# Editing a nanobody against an archaeal nucleotidyl transferase domain protein

The target is an archaeal polymerase nucleotidyl transferase domain-containing protein: MDNKKKVLRILFENPTYSFHLRELARKGKVHPNSLIKITDELKSEGIVTKNKKKHLIEIKLNLENEKTIFVKKIENLKGVFDSGLLTYLKEKYSPSSITLIGSYSRGEDIEKSDIDIVISSETKKQFDLDRFEKKLKRKIHILIPSKKDITREFFNNLINGVTLYGGIKNEAI

The starting binder is a nanobody, numbered sequentially along its chain: QVQLVESGGALVQPGGSLRLSCAASGFTVRLYATRWYRQAPGKEREWVAGMLQNGKYTSYEDSVKGRFTISRDDARNTVYLQMNSLKPEDTAVYYCNVDMDGDYWGQGTQVTVSS

All structures and binding outcomes here are computed predictions, not measurements.

## CDR2 and the target's strands

The first design makes K56→R in the binder's CDR2 loop, where the lysine forms a salt bridge with target D116. The variant's predicted grip is about as tight as before. Arginine keeps that bridge and also reaches target D114, but binder S59 and D101 lose backbone contacts on the target, possibly offsetting any gain. The starting sequence remains the template, the best design so far and the basis for the next edit.

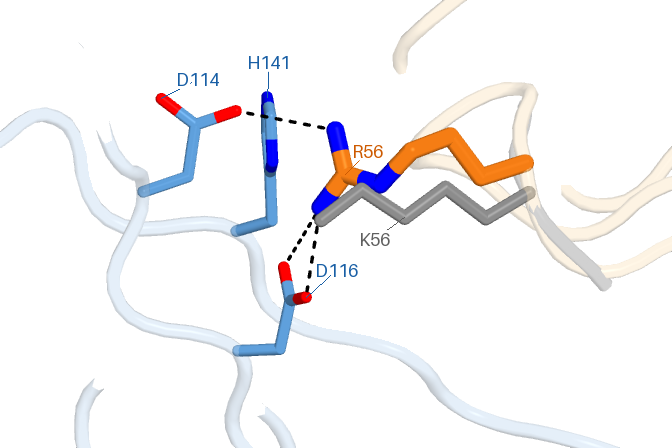
K56→R beside target D114, D116 and H141, with the old side chain gray, the new one orange and target residues blue. Each close-up shows one of several predicted models, with close polar atoms joined by dashes; a bond that most other predictions lack is treated as absent in the text.

If the same bridging lysine is replaced through K56→H, binding is likely to be comparable. Histidine makes no lasting contact with the target, which suggests that the bridge to target D116 is dispensable. The template keeps K56.

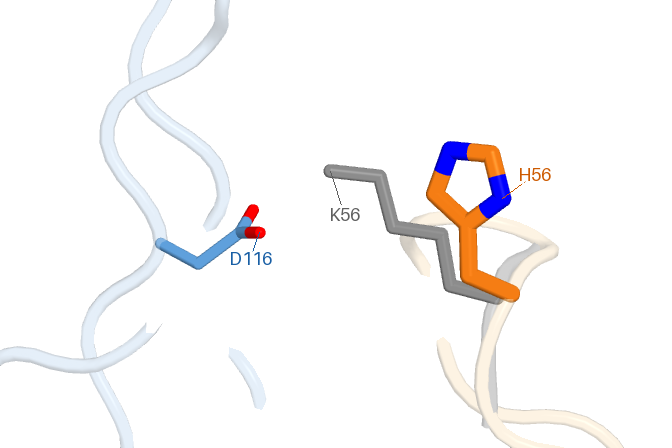
K56→H beside target D116.

L52→P replaces a leucine nestled against target L143, P145, D149 and F154. With this edit, the binder is predicted to grip far worse, and L52 stays. No reliable bound arrangement emerges. Proline restricts the backbone and reaches less far, so it may both distort CDR2 and leave this largely hydrophobic patch uncovered.

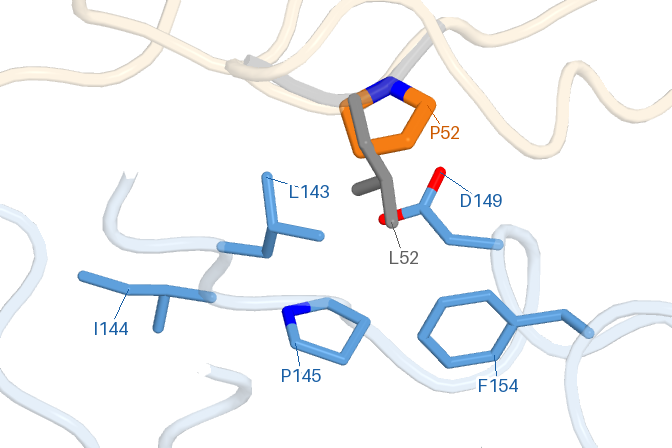
L52→P overlaid on the template's pose, near target L143, P145, D149 and F154.

## CDR3 and the target loop around K124

D101→F removes an aspartate that rests on target K124 and hydrogen-bonds to the backbone of K124 and K125. Predicted binding drops sharply, and the edit is discarded. The variant cannot be placed on the target with confidence, perhaps because a bulky nonpolar ring cannot supply those hydrogen bonds.

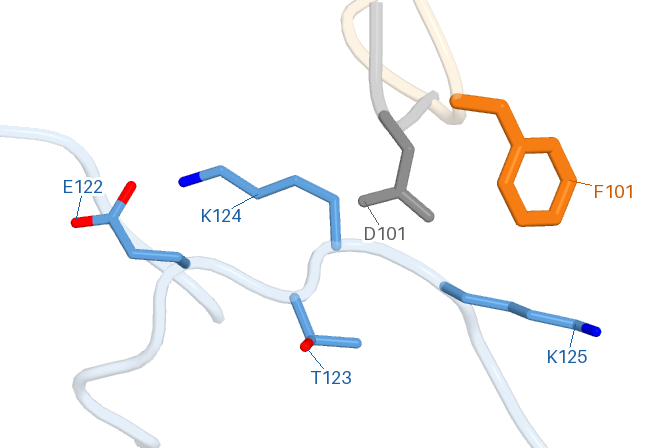
D101→F overlaid on the template's pose, near target E122 through K125.

D101→V puts a smaller hydrophobic residue in place of the same backbone-binding aspartate. This variant's modelled grip is far looser than the template's, so D101 stays. Again there is no trustworthy complex to inspect. Since valine is compact, lost polarity seems a better explanation for both results than bulk alone.

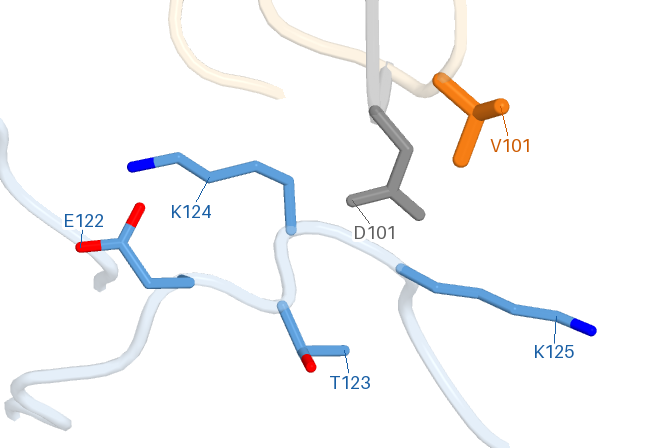
D101→V overlaid on the template's pose, near target E122 through K125.

## The hydrophobic patch and its surroundings

Y57→L changes a CDR2 tyrosine lying against target I101, L143, F154 and N157. If this edit is made, binding is likely to be poorer, so the template is unchanged. Leucine still meets target L143 and F154 but misses I101 and N157. The patch probably needs the breadth of a ring as well as hydrophobicity.

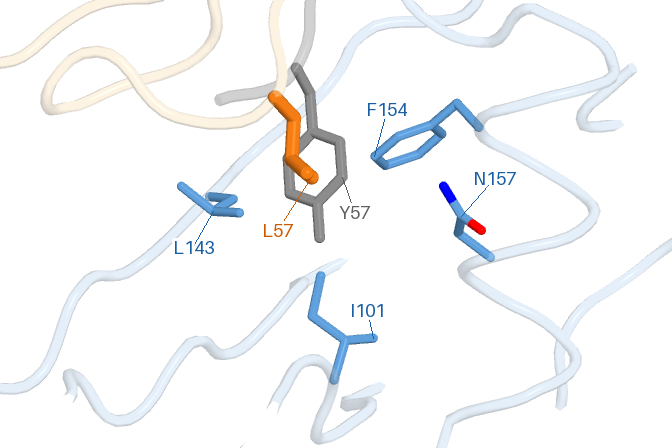
Y57→L among target I101, L143, F154 and N157.

Y57→D + D101→Y replaces both that tyrosine and the aspartate holding the backbone of target K124 and K125. With this pair, the binder is predicted to grip much worse, and neither edit is kept. No dependable pose is found. A charge against the hydrophobic patch and a ring in place of the aspartate could each do harm, but their effects cannot be separated.

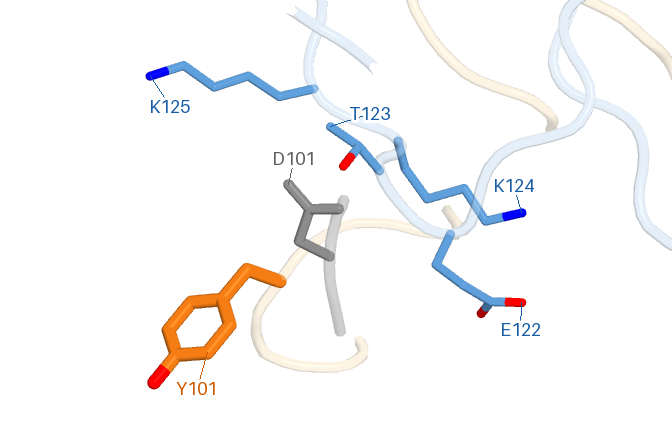
D101→Y overlaid on the template's pose, near target E122 through K125.

## Around target K124 and K148

D99→G strips away a CDR3 side chain that leans on target K124. Computed binding drops, and D99 stays. Glycine only grazes that lysine, while binder Q53 and S59 lose their hydrogen bonds to the backbone of target I144 and K148. Removing a negative charge near a lysine, or making CDR3 more flexible, may unsettle the wider interface.

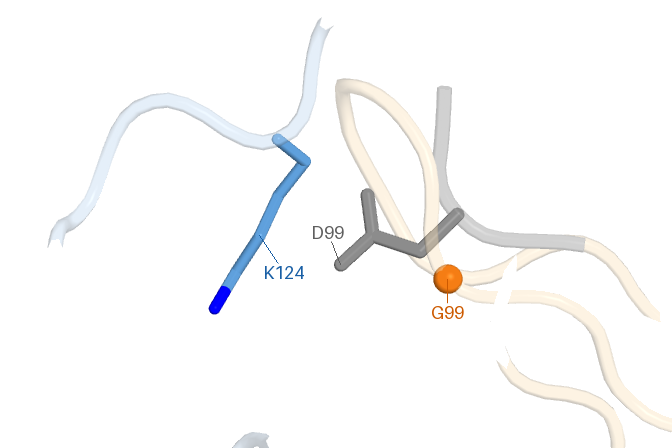
D99→G beside target K124.

S59→N + D99→K alters the same aspartate and a CDR2 serine that hydrogen-bonds to the backbone of target K148. The variant's predicted grip is looser than before, and the template stands. Binder N59 keeps the hydrogen bond and adds contact with target T151, while binder K99 still touches target K124. However, binder D101 lets go of target K124 and K125. Repulsion between the lysines might be responsible, though either edit could contribute.

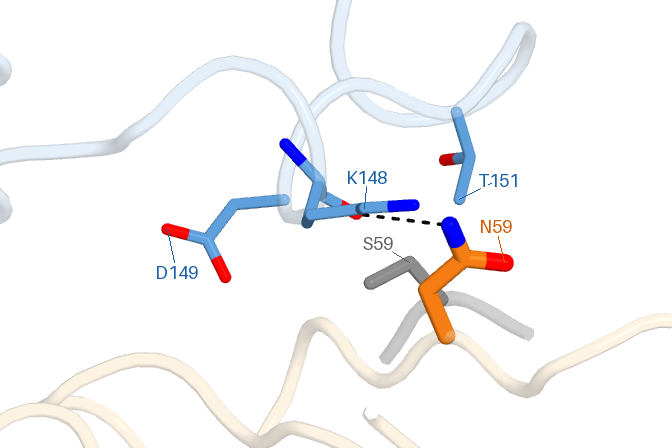
S59→N near target K148, D149 and T151.

## The target surface from H141 to N157

N54→T replaces a CDR2 asparagine that hydrogen-bonds to target D116 and sits against H141 and L143. With this change, binding is likely to be poorer, so N54 stays. Threonine preserves the packing but not the hydrogen bond, and binder Q53, S59 and D101 lose bonds to the target backbone. These scattered losses suggest that a side chain branched close to the backbone shifts how the loop sits.

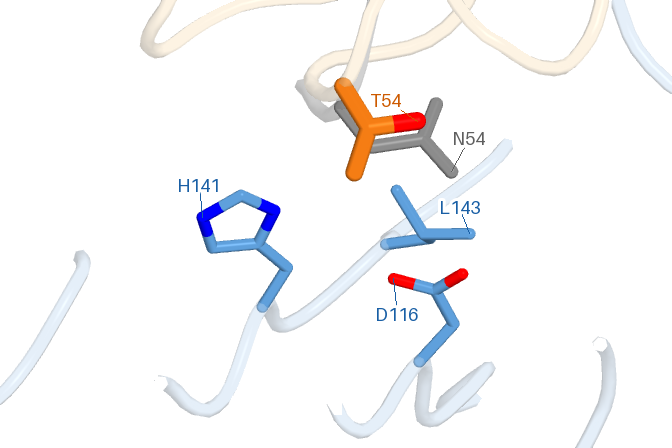
N54→T near target D116, H141 and L143.

L52→Y + D99→E enlarges both the leucine on target L143, P145, D149 and F154 and the aspartate beside target K124. With these edits, the binder is expected to grip far worse, and both are dropped. Binder Y52 misses target L143, binder E99 bonds to target S146 instead of touching K124, and binder Q53 and S59 release the target backbone. Tyrosine may be too large for this site, but its effect is not isolated.

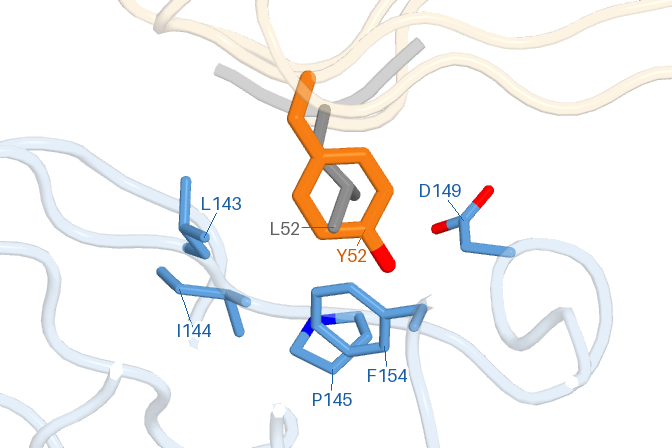
L52→Y near target L143, P145, D149 and F154.

Y57→F removes just the hydroxyl from the ring covering target I101, L143, F154 and N157. Predicted binding rises, and this design becomes the template. Phenylalanine retains all those neighbours and adds target E153, although binder L52 slips off target L143. Unlike leucine, it preserves the broad aromatic face, and it probably settles more easily without a polar group to accommodate.

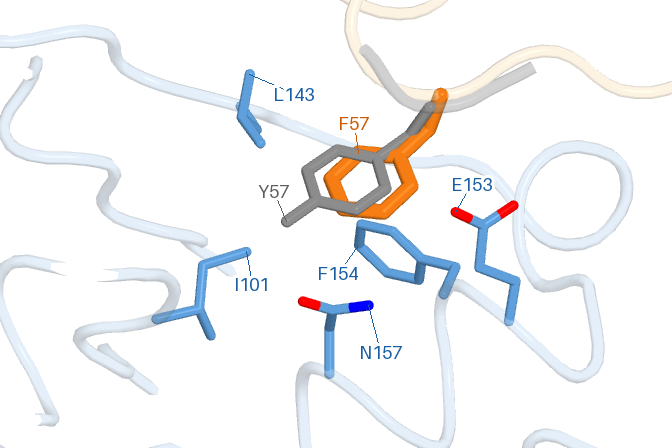
Y57→F among target I101, L143, E153, F154 and N157.

R35→Y changes a CDR1 arginine that, in this template, hydrogen-bonds to target S146 and forms a salt bridge with D149. The variant's modelled grip is tighter than before, and Y35 joins F57 in the template. Tyrosine lies against target K148 and D149 and hydrogen-bonds to D149, while binder K56 loses its bridge to target D116. A neutral ring plausibly suits this spot because it engages the aspartate without bringing positive charge near target K148.

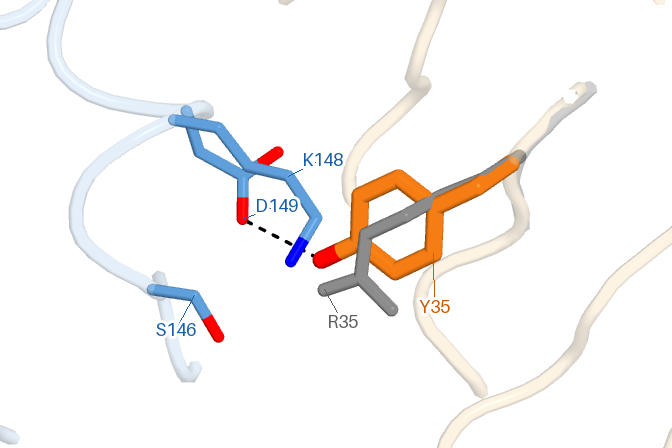
R35→Y near target S146, K148 and D149.

## CDR1 and CDR2 contacts

Y32→Q + N54→H replaces a CDR1 tyrosine resting on target Q126 and the asparagine that now only lies against target H141 and L143. If both edits are made, binding is likely to be better, and both enter the template. Binder Q32 merely brushes target K124 and Q126, and binder H54 rests on target H141. Nearby, binder K56 gains salt bridges to target D114 and D116 and a hydrogen bond to H141. A better-seated CDR2 may be the reason, but neither edit can take the credit alone.

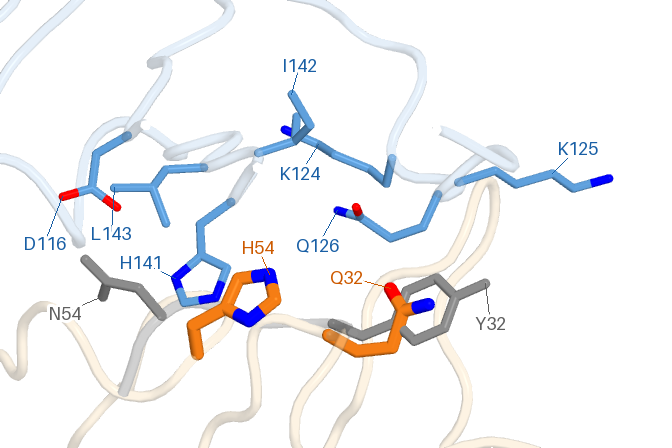
Y32→Q + N54→H near target D116, K124, Q126, H141 and L143.

L52→I reshapes the leucine now touching target P145, D149 and F154. With this edit, the binder is predicted to grip about the same, and L52 stays. Isoleucine holds target P145 and F154 but not D149. Together with the proline and tyrosine designs, this suggests that a medium-sized aliphatic side chain matters more than its exact branching.

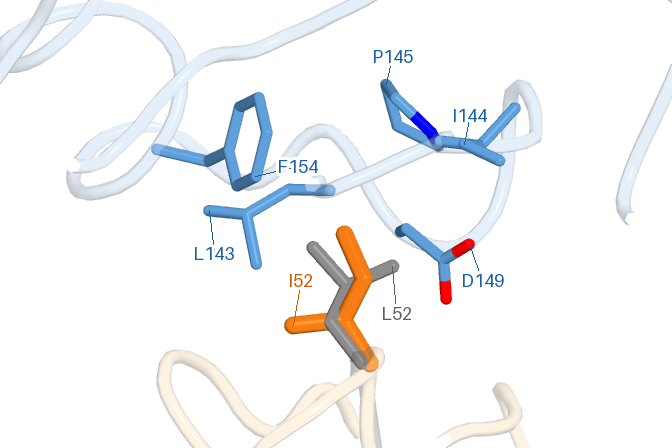
L52→I near target P145, D149 and F154.

S59→N, this time alone, replaces the serine bonded to the backbone of target K148. Computed binding drops steeply, so the template keeps S59. No credible complex emerges, leaving no contacts to explain the result. Space may be tight here, although asparagine did keep the hydrogen bond alongside D99→K in the starting template, so its fit probably depends on the surrounding residues.

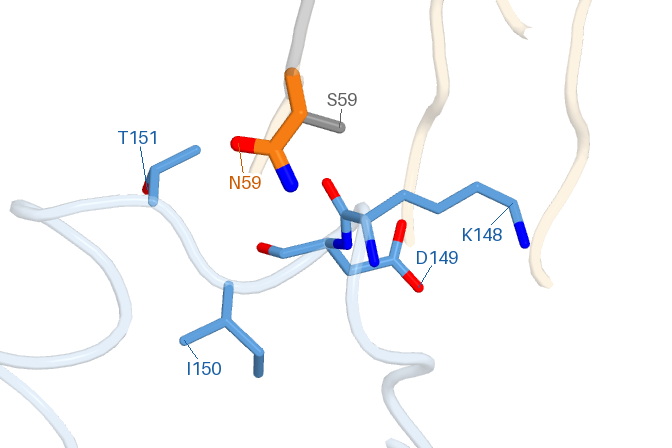
S59→N overlaid on the template's pose, near target K148 through T151.

## CDR3 beside target K124

M100→F changes a CDR3 methionine that scarcely reaches target K124. The variant's predicted grip is essentially no tighter or looser than before, and M100 stays. Phenylalanine rests on target K124, and its backbone hydrogen-bonds to that of target K125. Binder D99 loses its own contact with K124, so the gains and losses may cancel.

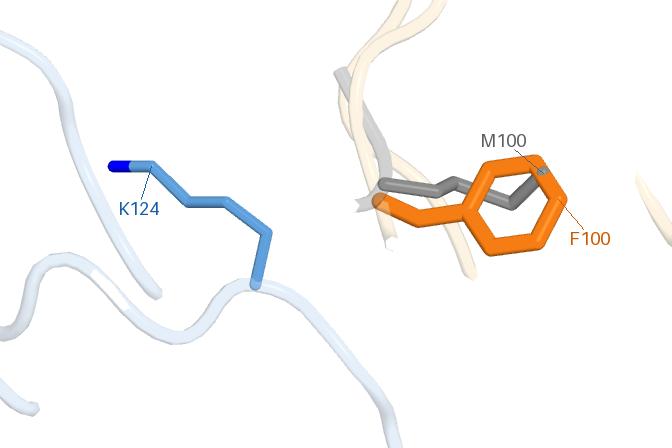
M100→F beside target K124.

## The whole interface

The best design carries Y32→Q + R35→Y + N54→H + Y57→F. Its interface is modelled with confidence, and it is predicted to bind far better than the starting nanobody.

Its sequence is: QVQLVESGGALVQPGGSLRLSCAASGFTVRLQATYWYRQAPGKEREWVAGMLQHGKFTSYEDSVKGRFTISRDDARNTVYLQMNSLKPEDTAVYYCNVDMDGDYWGQGTQVTVSS

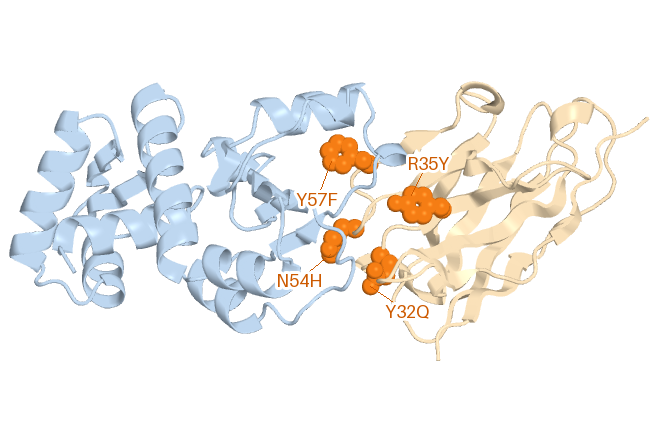
The final complex, with the target pale blue, the binder pale orange and side chains that differ from the start as orange spheres.

The predictions favor a binder that covers the target's hydrophobic patch around F154 with well-fitted CDR2 side chains: phenylalanine at position 57, and leucine or isoleucine at 52. At binder position 35 they prefer tyrosine to arginine, offering a neutral ring to target K148 and a hydrogen bond to D149. Binder Q32 and H54 are favored as a pair.

Around that core, the predictions favor keeping the small polar residues that hold the target's backbone, binder S59 at target K148 and binder D101 at target K124, with binder D99 alongside. Binder Q53 also bonds to the backbone, at target I144, but is never edited. Binder positions 56 and 100 appear more tolerant, and extra contacts from edits there bring no clear predicted gain.

The changes to avoid, on these predictions, are proline at binder position 52, threonine at 54, loss of the ring at 57, asparagine at 59, glycine at 99 and hydrophobic residues at 101. Tyrosine at 52 and lysine or glutamate at 99 are also suspect, though they appear only in paired edits.